# Mutational analysis of a minibinder against a DUF305 domain-containing protein

The target was a DUF305 domain-containing protein, possibly represented here by a single domain. Its site was mostly helical, combining a hydrophobic stretch near the N terminus with a C-terminal surface of aliphatic, polar and charged side chains.

Target sequence: MSYLRPLAALAAVVALALTGCTGGSGDSGGSGDGKADGPAVLQPGRPGEDNKSLTPEEARAAQHNDTPNAADYLYVRMMIQHHRQALVMTDLAAEHTPGDKVGTLASRIAAAQKPEIRAMEDWLKQNDGEHHGGGHSGHGAMPGMATAAQLDELRGARGEAFDDLFLKLMIRHHEGAITMATDVLSEGNNVLVGEMANDVVATQTVEISRMRTLR

Starting binder, with 65 residues and three helices: SNADIFMALRELFAMAVVARDNGGPALTPEEIEALLAELRNFGDDEDYPPELREAMIRYLEKQLR

Modelled complex:
């Protein structure tokens, strides 16, 4: 009895997700198309009743308050550093295993992560006003980071030993990135940060699957 | 194995996250509860990253609110 219910629920979730994900098309972009004909729209975000007459355009502007919060800034700063370590590791693969399957995979990882770093850096330039430039390089643990000793081991490894260690460390690194991206999807407020984190989840899940096929 | 099941749950989670961003159908409350039950059942003897499991649980719990 207990296994039948969990299995049925799991099967339903798998079927729905596969159907939704294979769609992949832009959704109803209707909100962006701008023909909201309705009468004046009340301002919905205020507590209680600032019932003001707004045009549909003004109502949309009021509803898109996505001021970055602390979780957004923390995520972007940490993820830039997290990605930079991934690039240290992919540079080692380019030096040690150019042209084989692990080296080719590492090149594709680097090609995906470099523009993500640029997007996050650009976001900081647009959003890093007062107070945000400093000081908190503290340290939340960044999940999945390789230690200095692990990076030294990777630098010294060659051949199949390099490939095995690279895949092990990079899979862990990706799982940490997905952890951080999932957390900011829960706790952040900024729409663009959420979109970047969503892309990290999507891309790095696929990359883990590819890495597992090489192990 | 339990590691393979966790991999499948992570891939399903990532598909659901991507579908939501692209305007696909969101998980229903019943589907979220089923996924939570599977994720919560994992914690006792697994070779997988506990931080990722916990992050997925927090995300899904927030979707129920």
């Amino acid at each position: 009895m207990s296994y039948l219910r969990p299995l049925a629920a799991l099967a339903a979730v798998v079927a729905l997700a596969l159907t939704g994900c294979t769609g992949g098309s832009g959704d109803s972009g209707g909100s962006g198309d701008g023909k909201a004909d309705g009468p004046a729209v009340l301002q919905p975000g205020r507590p209680g009743e600032d019932n003001k007459s707004l045009t549909p355009e003004e109502a949309r502007a009021a509803q898109h308050n996505d001021t970055p919060n602390a979780a957004d800034y923390l995520y972007v700063r940490m993820m830039i550093q997290h990605h930079r370590q991934a690039l240290v590791m992919t540079d080692l693969a380019a030096e040690h295993t150019p042209g084989d399957k692990v080296g080719t995979l590492a090149s594709r990882i680097a090609a995906a992560q470099k523009p993500e770093i640029r997007a996050m850096e650009d976001w900081l330039k647009q959003n890093d006003g007062e107070h945000h430039g400093g000081g908190h390089s503290g340290h939340g643990a960044m999940p999945g980071m390789a230690t200095a000793a692990q990076l030294d081991e990777l630098r010294g490894a060659r051949g199949e030993a390099f490939d095995d260690l690279f895949l092990k460390l990079m899979i862990r690194h990706h799982e940490g990135a997905i952890t951080m991206a999932t957390d900011v999807l829960s706790e952040g407020n900024n729409v663009l940060v959420g979109e970047m984190a969503n892309d990290v989840v999507a891309t790095q899940t696929v990359e883990i699957s590819r890495m597992r096929t090489l192990r | 194995s339990n590691a393979d099941i966790f991999m499948a749950l992570r891939e399903l989670f990532a598909m659901a996250v991507v579908a939501r961003d692209n305007g696909g159908p969101a998980l229903t409350p019943e589907e979220i509860e089923a996924l939570l039950a599977e994720l919560r059942n994992f914690g006792d003897d697994e070779d997988y990253p506990p931080e990722l499991r916990e992050a997925m649980i927090r995300y899904l719990e927030k979707q129920l609110r």

All structures and effects described here came from computational prediction rather than measurement.

At the outset, binder helix 1 lay along the target from N198 to R212 and also reached its N-terminal stretch, as did helix 2. Helix 3 covered target E175 to S186. Each trial was compared with the best design up to that point, called the reference.

## Trial 1: M to A at position 15, P to S at 49, A to S at 55

Together, these mutations were predicted to be harmless, and the starting design remained the reference. In helix 1, A15 lost the methionine's packing on target L18, while loop residue S49 stayed against target E175. In helix 3, S55 added hydrogen bonds to target D183 and the T179 backbone, without net benefit to the variant.

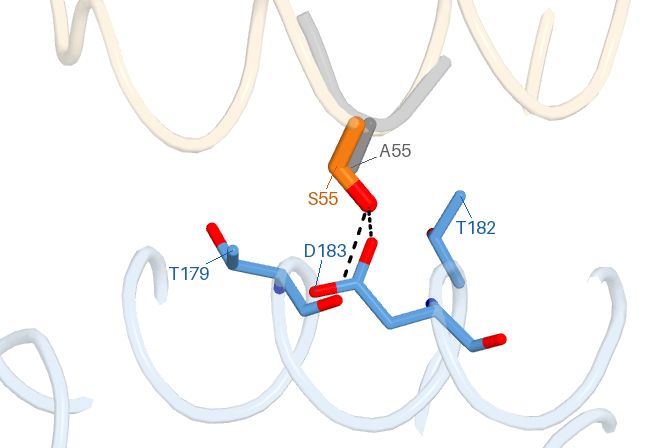
A to S at position 55 beside target T179, T182 and D183, with the old side chain gray, the new one orange and target residues blue. Each close-up shows one of several predicted models, with close polar atoms joined by dashes; the description keeps to bonds found in a majority of the models.

## Trial 2: F to L at position 13, M to Y at 15, D to N at 21

This helix 1 variant was a far poorer predicted binder and was discarded. Position 13 lost its packing on target T182, and position 15 its packing on target L18, although N21 gained a hydrogen bond to target N198. Leucine may have been too small to replace the ring, but its effect was not isolated.

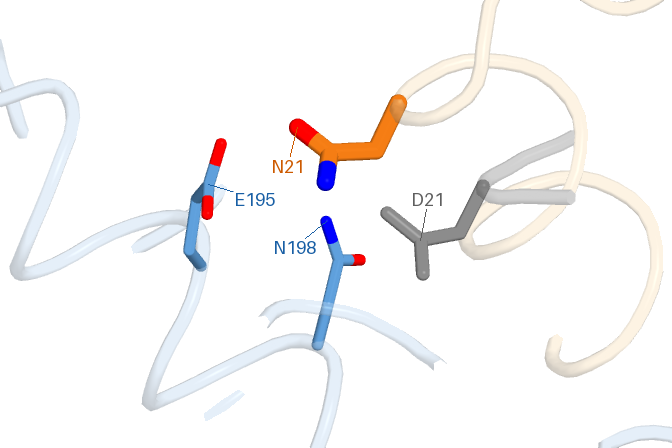
D to N at position 21, with target E195 and N198.

## Trial 3: L to I at position 12, M to Q at 15, E to R at 38

Predicted binding was essentially unchanged, so the reference stood. The binder shifted, I12 lost the leucine's contacts with target L10 and V14, and Q15 left target L18. Position 38 in helix 2 gave up only a marginal contact with target P6. New packing of binder E11 on target T205 may have offset these losses.

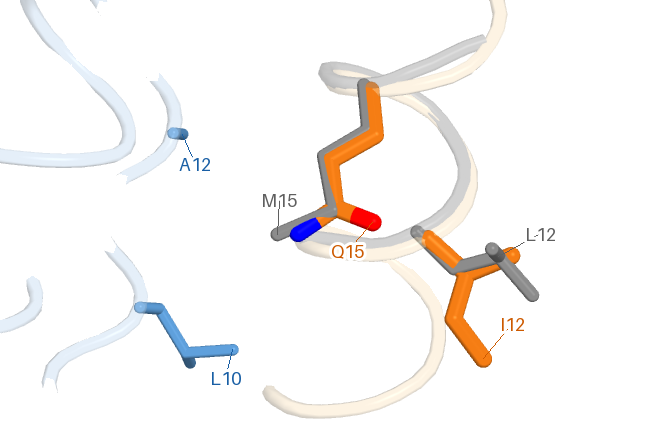
L to I at position 12 and M to Q at 15 near target L10 and A12, with the old binder superimposed on the new pose.

## Trial 4: M to E at position 7, A to M at 34, K to Q at 62

The combination was predicted to be helpful and became the reference. In helix 1, E7 kept the packing on target R212 and added a salt bridge to it, despite lying near the like-charged target E175, which lost its bridge to binder R10. In helix 2, M34 reached target V13, where alanine had made no lasting contact. Q62 in helix 3 retained a hydrogen bond to the backbone of target S186 and also packed against that residue. The trial did not separate these contributions.

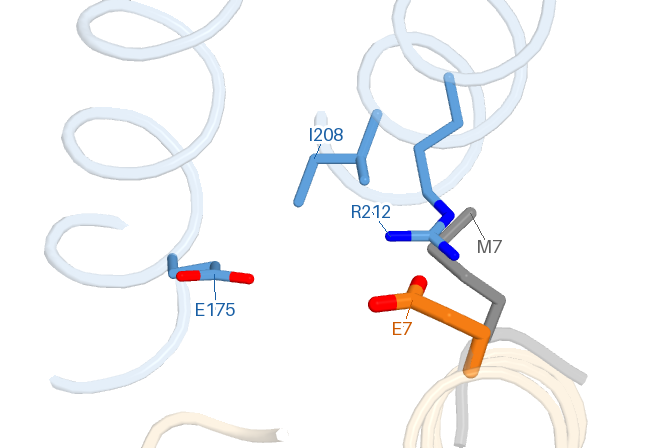
M to E at position 7, with target E175, I208 and R212.

## Trial 5: R to L at position 10

This mutation gave a better predicted binder and was carried forward. The helix 1 arginine had rested against target I208, whereas leucine packed against target I178 and T205. A compact hydrophobic side chain probably suited their methyl groups better than an arginine that no longer had a salt bridge.

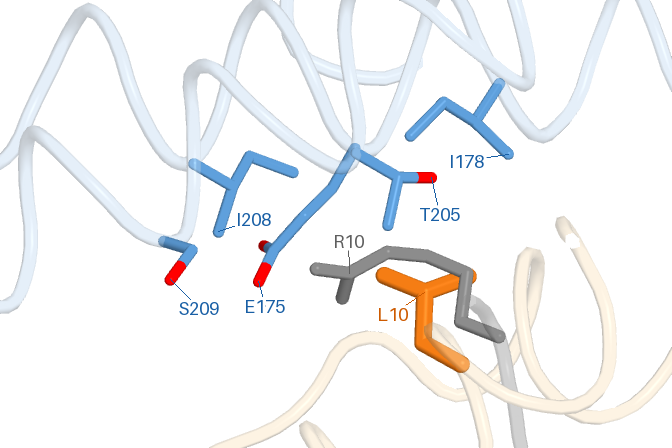
R to L at position 10, with target I178, T205 and I208.

## Trial 6: A to P at position 14, E to Y at 38, L to F at 52

These mutations were predicted to be very harmful and were not kept. In a shifted pose, F52 in helix 3 lost the packing and backbone hydrogen bond with target T179, and Y38 left target Y3. P14 extended its packing from target T205 to V201 and A202, but proline lacks an amide hydrogen and may have strained helix 1.

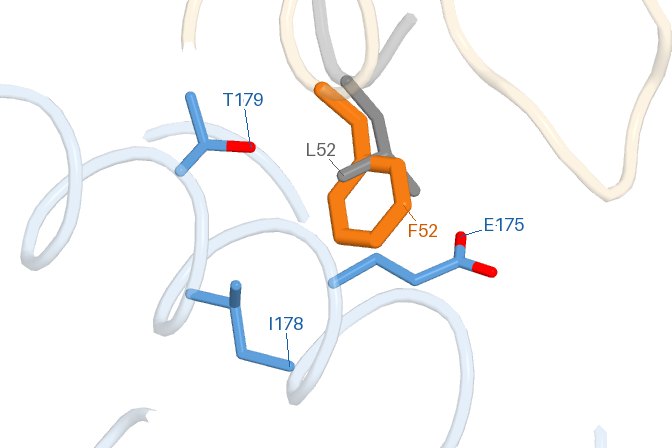
L to F at position 52, with target E175, I178 and T179.

## Trial 7: M to V at position 15, G to M at 23, Y to Q at 48

The variant was a comparable predicted binder and did not replace the reference. Binder M15 had only grazed target V14, valine made no stable contact, and loop positions 23 and 48 stayed outside the interface. Their peripheral placement probably explained the tolerance, although the pose moved.

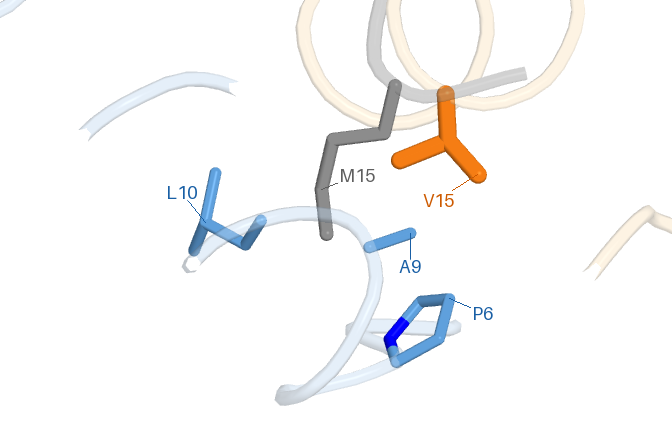
M to V at position 15 near target P6, A9 and L10, with the old binder superimposed on the new pose.

## Trial 8: E to D at position 7, F to I at 13, L to M at 52

A much poorer predicted binder resulted, and the reference was retained. The replaced residues had packed against target R212, T182 and the E175, I178 and T179 patch, respectively. The variant could not be placed reliably on the target, so its contacts could not identify the damaging mutation.

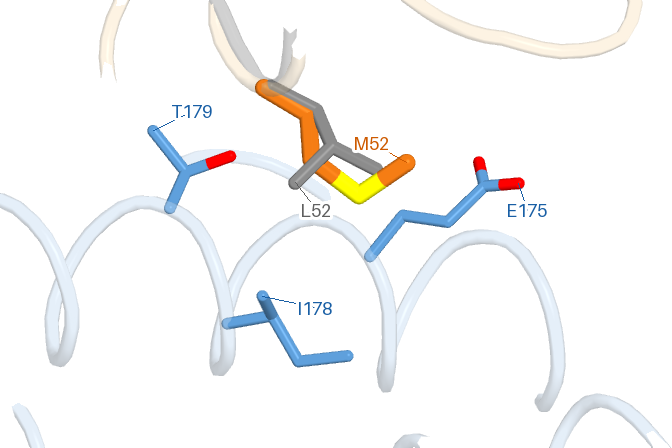
L to M at position 52, with target E175, I178 and T179.

## Trial 9: Q to K at position 62

Restoring lysine was predicted to be harmless, and the reference kept glutamine. Both residues hydrogen-bonded to the backbone of target S186, and lysine added a salt bridge to target E187. Their equivalence suggested that the gain in trial 4 owed more to position 7 or 34.

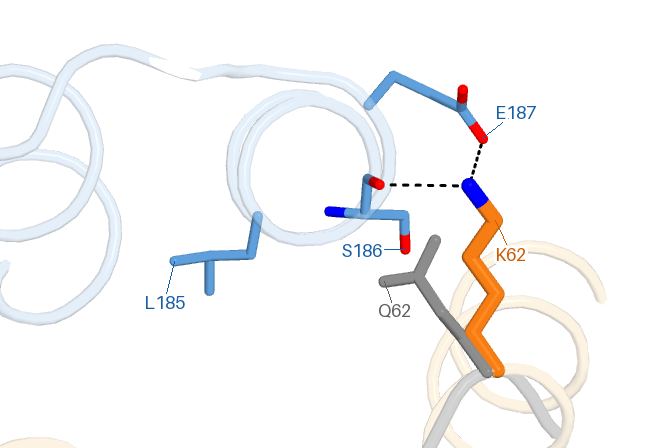
Q to K at position 62, with target L185, S186 and E187.

## Trial 10: L to F at position 12, F to I at 13, A to Q at 55

This set was predicted to be severely harmful and was dropped. Binder L12 had contacted target L7, L10 and A11, while binder F13 and A55 both met target T182. No dependable pose emerged. Removing the ring or crowding the other two positions were plausible but unresolved causes.

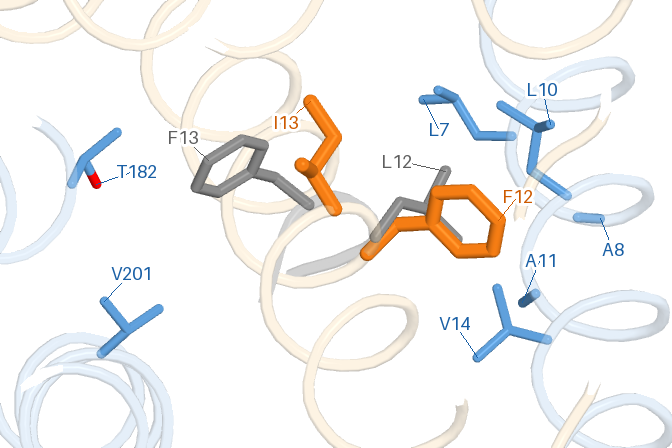
L to F at position 12 and F to I at 13 near target L10, A11, T182 and V201, with the variant superimposed on the earlier pose.

## Trial 11: M to S at position 56

Serine made the design a poorer predicted binder, so methionine stayed. Both residues only brushed target T182, leaving the loss unexplained by direct contact. The binder shifted, however, and lost packing on target R212, A17 and V13. Methionine may have supported the interface indirectly by holding helix 3 against the rest of the binder.

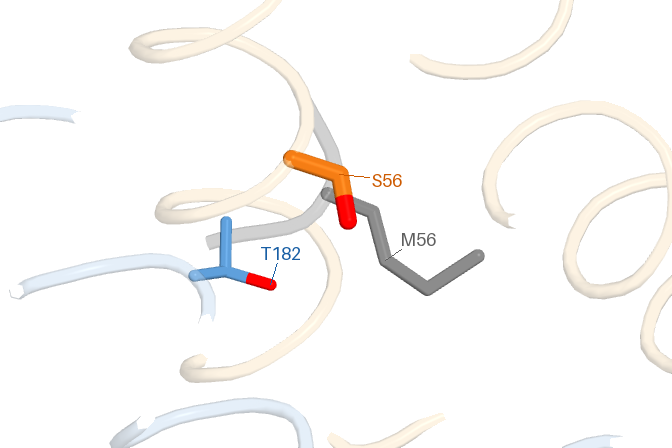
M to S at position 56, with target T182.

## Trial 12: E to Q at position 31

Removing this helix 2 charge was predicted to be harmless, leaving the reference in place. Glutamine kept the packing on target L10 but not on V13. The contact probably relied on the aliphatic portion common to both side chains.

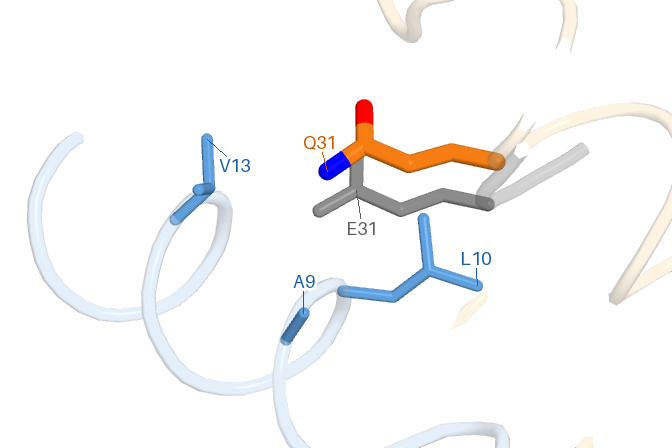
E to Q at position 31, with target A9, L10 and V13.

## Trial 13: E to Y at position 7, D to K at 21, F to L at 42

A better predicted binder emerged and became the reference. Y7 kept the contact with target R212, added packing on target E175 and I208, and hydrogen-bonded to E175, as suits a ring bearing a hydroxyl. K21 stayed against target N198 and exchanged the aspartate's proximity to acidic target E195 for a salt bridge with target D199. Position 42 in helix 2 made no persistent contact in either form, so the other two mutations were likelier contributors, though neither was tested alone.

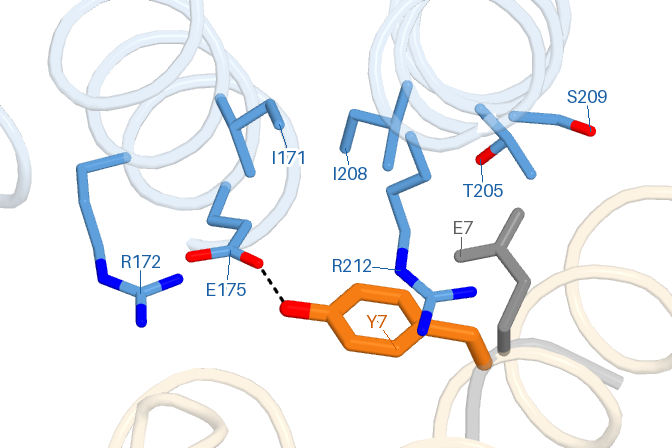
E to Y at position 7, with target E175, I208 and R212.

## Trial 14: A to G at position 3, E to Q at 31, L to K at 52

Predicted to be highly harmful, these mutations were not retained. The variant had no reliable pose. Binder A3 had scarcely reached target R212, and Q31 had been tolerated earlier, so suspicion fell on the charge introduced where L52 had packed against target E175, I178 and T179. Glycine might also have loosened helix 1.

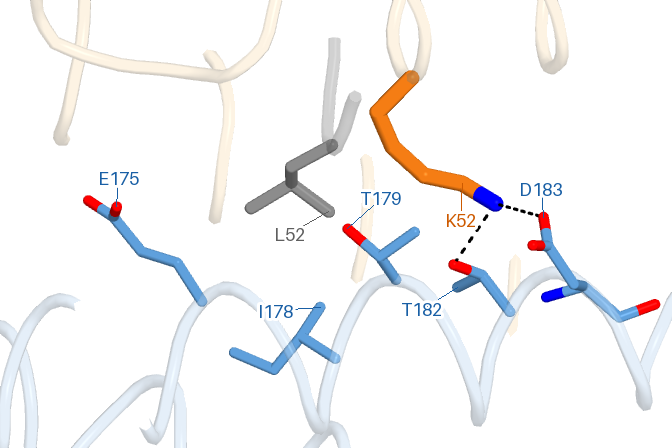
L to K at position 52, with target E175, I178 and T179.

## Trial 15: L to I at position 12

Isoleucine gave a similar predicted binder, and the reference was unchanged. It maintained the contact with target L10 and traded target A11 for V14, suggesting that this hydrophobic stretch accepted either aliphatic shape.

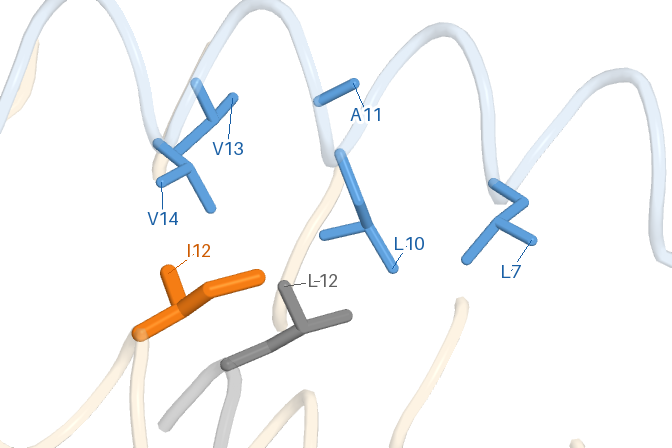
L to I at position 12, with target L10, A11 and V14.

## Trial 16: Q to K at position 62

On the newer reference, lysine was again predicted to be harmless and was not adopted. It preserved the hydrogen bond and packing with target S186 and formed a salt bridge to target E187. That pair may have been too exposed to solvent to contribute much.

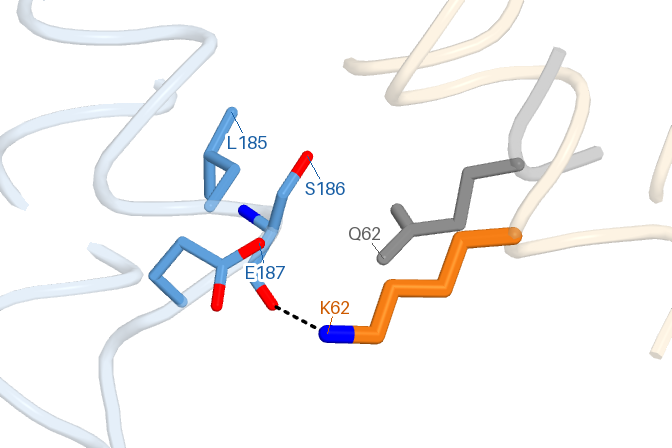
Q to K at position 62 beside target L185, S186 and E187.

## The resulting design

The best design was that of trial 13, a far better predicted binder than the start, with a confidently modelled interface. It carried M to Y at position 7, R to L at 10, D to K at 21, A to M at 34, F to L at 42 and K to Q at 62.

Final sequence: SNADIFYALLELFAMAVVARKNGGPALTPEEIEMLLAELRNLGDDEDYPPELREAMIRYLEQQLR

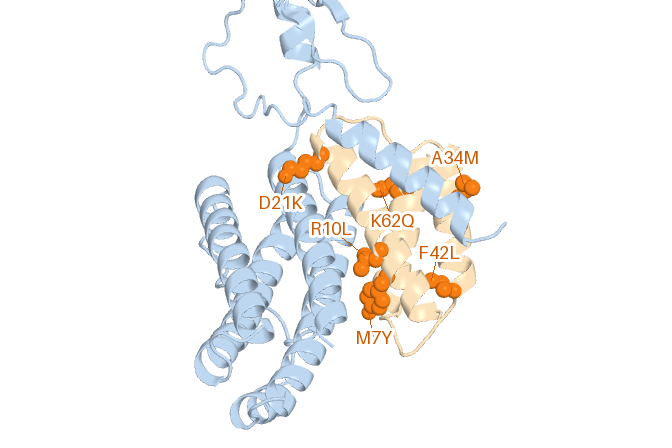
The final complex, with the target pale blue, the binder pale orange and side chains differing from the start shown as orange spheres.

## What the predictions favored

Binder helices 1 and 3 carried most of the interface. The clearest preference was for leucine over arginine at position 10, against target I178 and T205. As part of a combination, the predictions also favored tyrosine at 7, among target E175, I208 and R212, and a positive charge at 21, near target D199. They favored keeping the aromatic F13 against target T182 and V201, the aliphatic L52 against target I178 and its neighbors, and the bulk of M56. Binder D4 and R58 supplied salt bridges to target R212 and D183.

There was more latitude at binder position 12 (leucine or isoleucine), 31 (glutamate or glutamine) and 62 (glutamine or lysine), and an extra polar contact did not guarantee a gain. The predictions argued directly against serine at 56. They also cautioned against proline at 14 and against replacing F13 or L52: every such variant was a far poorer predicted binder, although each carried other mutations too.